# Varying a minibinder against OIG-1

The binder covered a patch of beta strands and neighbouring loops on OIG-1, an immunoglobulin domain-containing protein from Caenorhabditis elegans. This surface offered an exposed strand edge, with hydrophobic side chains beside it and polar and charged residues around them.

Target sequence: KSSHIEDLDFTDHTNGSPKISRSSYFKQDFRLGYKLKLFCESSGNPRPQIVWYHRGVEVNPDHNRTIRFSIHGDTVSSHLEVDPTSIGDKGEYECVATNLKGSRVKKFLTDYQY

Starting minibinder, 74 residues long: ERKLQRLLRLLRGFAQGRPGLEVEGSDDTITVTARSARSSRRDRAAFQRLIDEEAADEDERSTLTNFMRLFLAA

The predicted pose of the binder on its target:
């Protein structure tokens, strides 16, 4: 089991601004050298864009960082996977879901063991 | 041609020949996996041109623009 996802399916869309419908839990620790997986899912109209941040810096794909996203109807989801992890990968992460009607942020706190 | 299948075709065309990008589709879902961002002004301009020439409506344009941000981050 690499991550936990909260189910927020009962969130109502009253004006189309982004809502976080599912995500990993806030606290996400990892073992050094192993994987860190974070997940966010957002709905909105127009469908939101999801961007990942780590310590306030946008996360981009790299040889040890994979970003996957999926669209389905009004919904976008994204996984951020860091593999292998190093000491510098700890700290605050955010997924920010944005459309022209607003933004919604989900925060995560990670730390390592060993 | 269904809107989702059109988007999938455009994205697969763009990903062809670009290692680090994978595009998969099912009946109602498009999934894109990015393991490398090798952004350049030329690549960004090429993708923007694709959006400008091929997007059929504002929903397609918005969707393709969101994909461009994820693939071609600088």
């Amino acid at each position: 089991k690499s991550s936990h996802i909260e189910d927020l399916d009962f969130t109502d869309h009253t004006n189309g601004s982004p809502k976080i419908s599912r995500s990993s839990y806030f606290k996400q620790d990892f073992r050094l050298g192993y994987k860190l997986k974070l997940f966010c899912e957002s709905s909105g109209n127009p469908r939101p864009q999801i961007v990942w941040y780590h310590r306030g810096v946008e996360v981009n794909p790299d040889h040890n960082r994979t970003i996957r996203f999926s669209i389905h109807g009004d919904t976008v989801s994204s996984h951020l996977e860091v593999d292998p992890t190093s000491i510098g990968d700890k700290g605050e992460y955010e997924c920010v879901a944005t459309n022209l009607k607003g933004s919604r942020v989900k925060k995560f706190l990670t730390d390592y063991q060993y | 041609e269904r809107k989702l299948q059109r988007l999938l075709r455009l994205l697969r065309g763009f990903a062809q020949g670009r290692p680090g990008l994978e595009v998969e589709g099912s009946d109602d879902t498009i999934t894109v996996t990015a393991r490398s961002a090798r952004s350049s002004r030329r690549d960004r301009a090429a993708f923007q041109r694709l959006i400008d020439e091929e997007a059929a409506d504002e929903d397609e344009r918005s969707t393709l623009t969101n994909f461009m941000r994820l693939f071609l981050a600088a």

In the starting model, the binder's second strand ran along that edge, with I30, V32 and A34 making backbone hydrogen bonds to target I71, F69 and I67. Its third helix lay alongside, reaching from target R47 and Q49 across F69 to E58.

All structures and outcomes here were computed, and none was measured in an experiment. Each variant was built from and compared with the baseline, meaning the best design up to that point.

1. V32I and N66H changed the binder's second strand and third helix together. V32 had paired with the backbone of target F69, while N66 had rested against target Q49 and hydrogen-bonded to it. The pair was predicted to be damaging and was dropped. Both new side chains touched target F69, and H66 added a hydrogen bond to the backbone of target I50, but binder D28 lost its hold on target H72. The extra bulk may have shifted the strand, though neither change was tested alone.

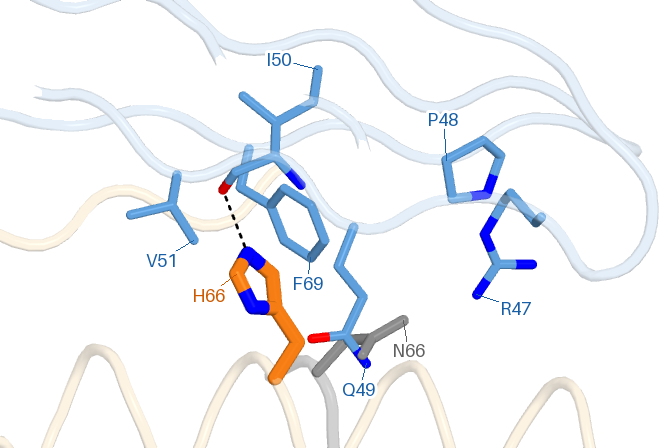
N66H beside target Q49, I50 and F69, with the old side chain in gray, the new one in orange and target residues in blue. These views use one predicted model apiece and draw its polar contacts as dashes; the text counts only contacts that most of the models share.

2. N66Q and F67L altered neighbours in the third helix, where N66 had contacted target Q49 and F67 had lain against target F69 and I71. This variant was predicted to be advantageous and became the baseline. Q66 touched target Q49 and F69 and hydrogen-bonded to the backbone of I50, while L67 only grazed F69. Glutamine's extra carbon may have placed its amide better, or leucine may have relieved crowding, so the credit belongs to the pair.

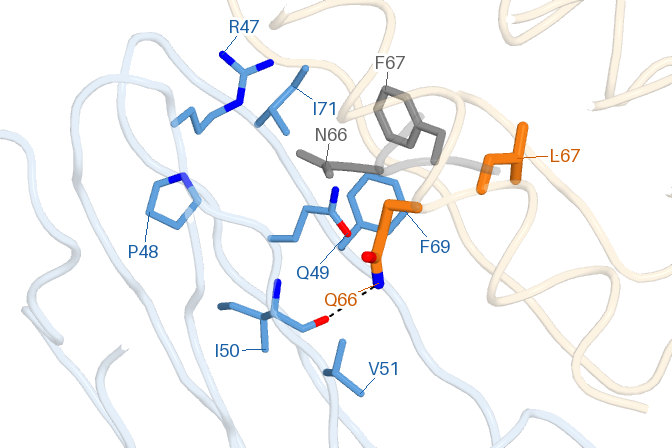
N66Q and F67L with target Q49, I50, F69 and I71.

3. D28F and R69F replaced two charged binder residues with aromatic ones. D28, in a loop, had hydrogen-bonded to target H72. R69, in the third helix, had touched target V51 and formed a salt bridge with target E58. The prediction was strongly damaging, and the baseline stayed. F28 still touched H72 but made no hydrogen bond, and F69 of the binder merely brushed target Q49. Losing polar interactions at both sites probably contributed, since a phenylalanine side chain can supply neither.

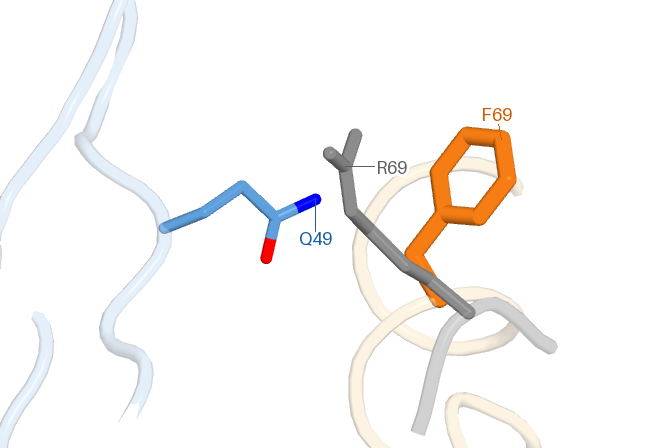
R69F near target Q49, with the old binder laid onto the new pose.

4. R38V changed a binder loop residue that had no consistent contact with the target. It was predicted to be tolerated, with essentially no effect, and was not kept. Valine found no steady partner either. A few contacts shifted elsewhere, but this side chain seemed to matter little to the interface.

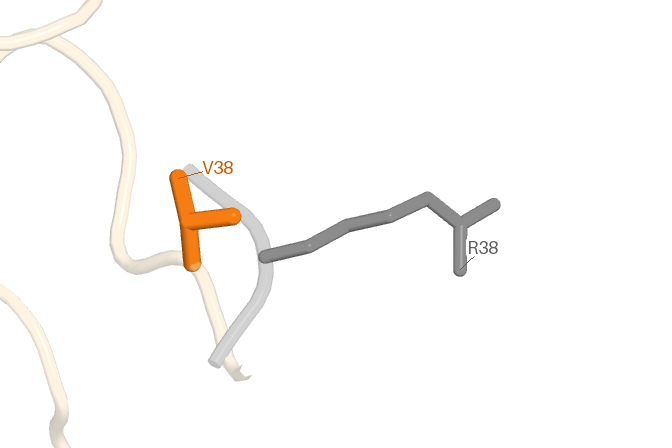
R38V, with no target residue close enough to be drawn.

5. A37S added a hydroxyl in the same loop, where alanine had no lasting target contact in the baseline. Predicted to be advantageous, it was carried forward. S37 made two hydrogen bonds to the backbone of target P61, one through its own backbone and one through its side chain. A small polar residue apparently helped fasten the two loops together.

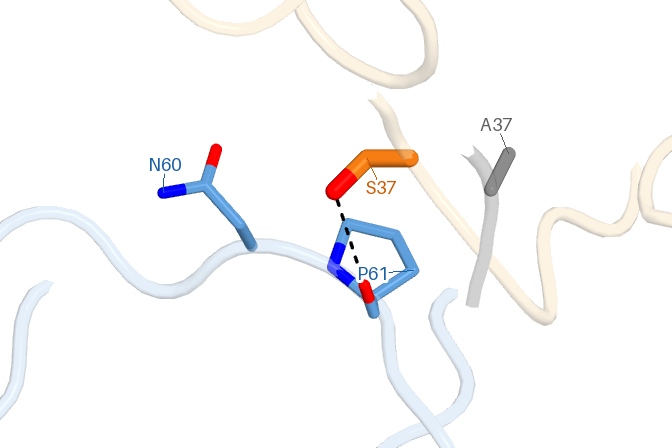
A37S near target N60 and P61, with the old binder laid onto the new pose.

6. R38V returned, this time with E60D in the third helix. Neither old residue had steadily touched the target. The combination was predicted to be slightly advantageous, and both changes entered the baseline. D60 just reached target R47, and V38 remained without a partner. Along the helix, binder E58 met target L100, D59 bonded to the backbone of target R47, and T63 met target I71. The helix may have settled more closely. The earlier neutral result for R38V points toward E60D, although it came from a different baseline.

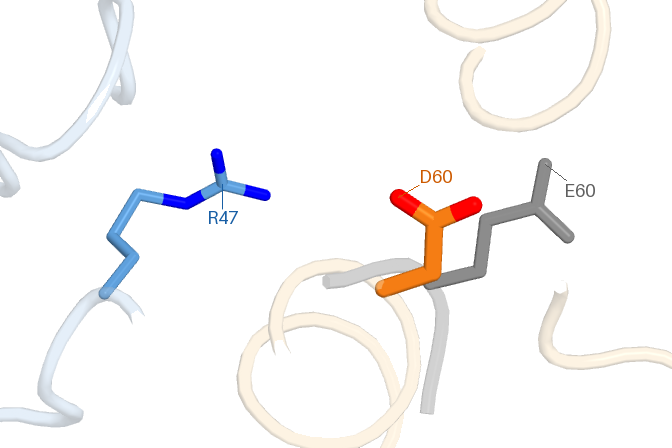
E60D beside target R47.

7. L70A shortened a third-helix residue that had nestled against target P61, I67 and F69 and made a backbone hydrogen bond to N60. The change was predicted to be damaging, so leucine stayed. Alanine still touched P61 and I67 but lost F69 and the hydrogen bond. A lone methyl group was probably too small to cover this hydrophobic patch.

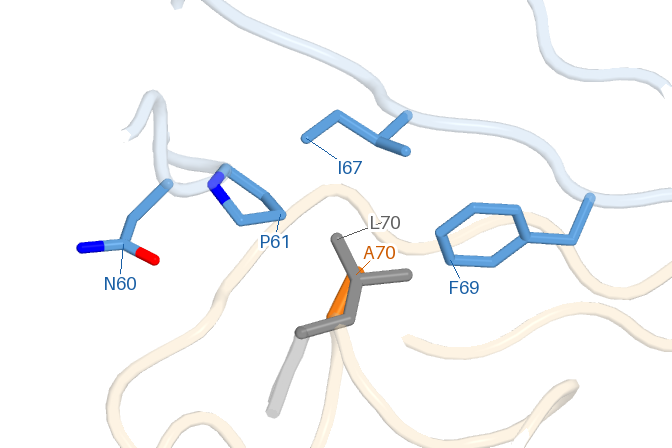
L70A among target N60, P61, I67 and F69.

8. Q66W put a large ring system into the third helix, where glutamine had touched target Q49 and F69 and bonded to the backbone of I50. Tryptophan was predicted to be damaging and was set aside. It kept those interactions and added packing against target I50 and V76, while binder E58 and T63 lost their contacts with target L100 and I71, respectively. Its bulk may have improved local packing at the expense of the rest of the helix.

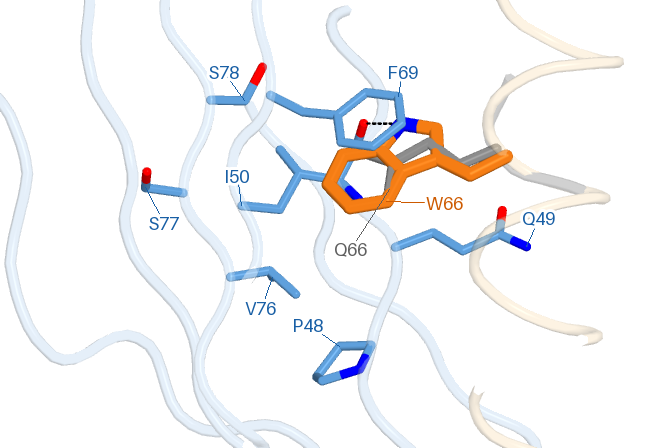
Q66W with target Q49, I50, F69 and V76.

9. S37I placed a branched hydrophobic residue in the binder loop, where serine had bonded twice to the backbone of target P61. The predicted effect was slightly damaging, and serine was retained. I37 leaned against target N60 and made neither bond, which supports the idea that serine's small size and hydroxyl suited this spot.

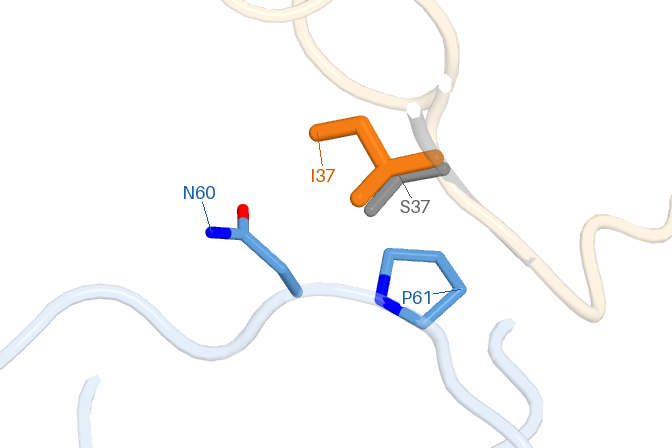
S37I beside target N60 and P61.

10. I30L and R69K changed the second strand and third helix. I30 had paired with and packed against target I71. R69 had engaged target V51, Y53, E58 and N60 through packing, hydrogen bonds and a salt bridge. Together the changes were predicted to be damaging, and neither was kept. L30 preserved the strand contacts, whereas K69 only skimmed target Q49 and N60. This suggests that positive charge could not replace arginine's reach and hydrogen bonding, although a cost from I30L cannot be excluded.

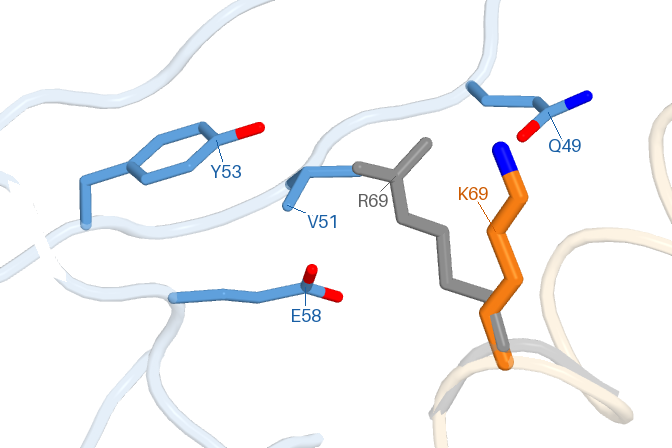
R69K with target Q49, V51, Y53 and E58.

11. Q48E and M68R introduced charges in the binder's second and third helices, at positions with no regular target contact. They were predicted to be tolerated, making no real difference, and the baseline stood. Neither new residue engaged the target. Elsewhere, new interactions with target R68 may have offset losses at target P61 and I71.

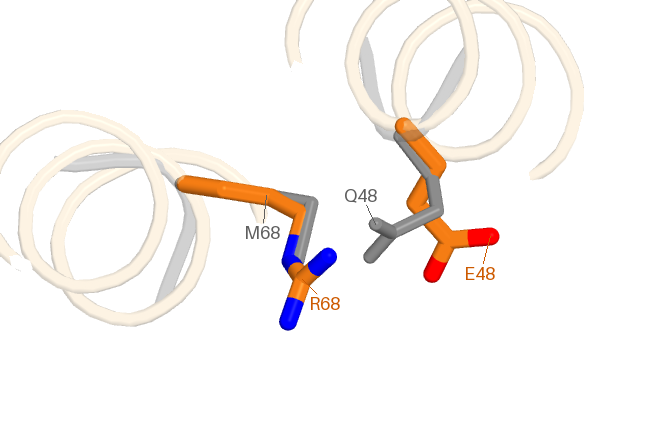
Q48E and M68R, with no target residue near enough to be drawn.

12. D28G and T63S trimmed two binder side chains. Loop residue D28 had touched and hydrogen-bonded to target H72, while T63, in the third helix, had bonded to target R47 and packed against F69 and I71. The variant was predicted to be damaging and went no further. G28 bonded to H72 through its backbone and S63 still bonded to R47, but both lost their packing. Threonine's missing methyl group, a looser glycine loop or both could account for the result.

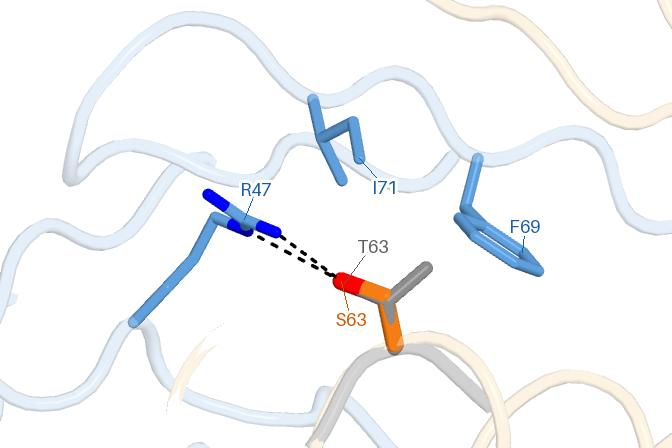
T63S with target R47, F69 and I71.

13. D59N and Q66F both lay in the third helix. D59 had packed against and hydrogen-bonded to target R47, and Q66 had contacted target Q49, F69 and the backbone of I50. The pair was predicted to be damaging, leaving the baseline unchanged. N59 kept the R47 contacts and added a bond to target D74. F66 packed against Q49, I50 and F69 but lost the hydrogen bond. Binder D28 and S37 also lost contacts, so the ring may have disturbed the wider fit, though its effect was not isolated.

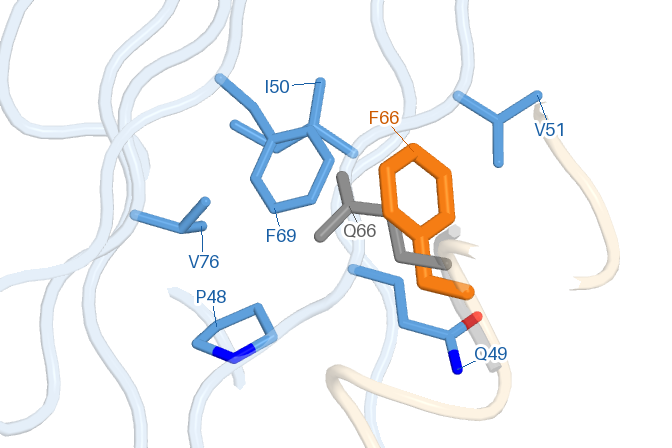
Q66F near target Q49, I50, F69 and V76.

14. S36F was combined with Q66F. In the binder loop, S36 had only lightly touched target P61 and D62, while Q66 had held its contacts with target Q49, I50 and F69. This combination was predicted to be strongly damaging and was rejected. F36 gained no firmer contact, and F66 reached target V51 but again lacked the bond to I50. Binder I30, R35 and S37 each lost a contact, suggesting that the two rings were accommodated at a cost to the strand and loop.

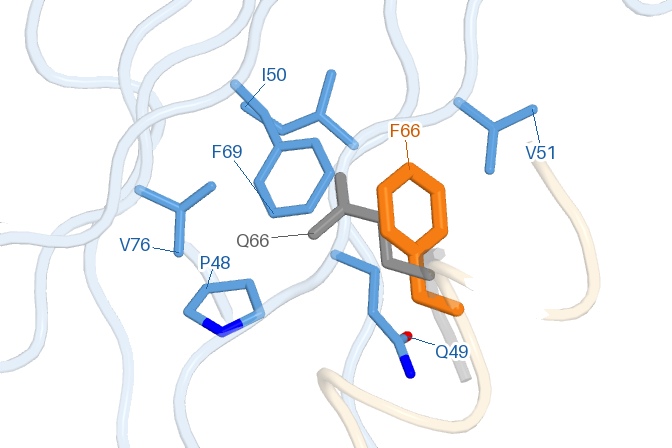
Q66F among target Q49, I50, V51 and F69.

The best design overall was variant 6, which carried A37S, R38V, E60D, N66Q and F67L. It ranked far above the start, and its interface was predicted with confidence.

Final sequence: ERKLQRLLRLLRGFAQGRPGLEVEGSDDTITVTARSSVSSRRDRAAFQRLIDEEAADEDDRSTLTQLMRLFLAA

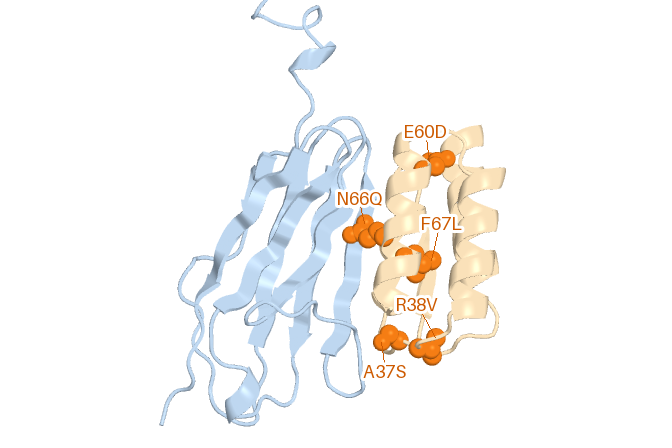
The final complex, with the target in pale blue, the binder in pale orange and the side chains that differ from the start as orange spheres.

For this target, the predictions favored a binder strand paired through I30, V32 and A34 with target I71, F69 and I67, and a helix covering the adjacent surface. On that helix, they favored leucine at 70 for the hydrophobic patch, arginine at 69 for target E58 and Y53, and threonine at 63 for both packing and hydrogen bonding. Glutamine's flexible amide at 66, alongside leucine at 67, suited the backbone of target I50. In the binder's loops, a small hydroxyl side chain at 37 suited target P61, and aspartate at 28 suited target H72. The evidence for positions 28, 63, 67 and 69 came only from paired changes and is less certain.

The predictions argued against aromatic rings at binder position 66, trimming side chains that packed against target F69, and replacing R69, even with lysine. Positions without steady contacts, such as 38, 48 and 68, appeared freer to vary. Extra contacts at one residue were a poor guide when the rest of the interface lost its own.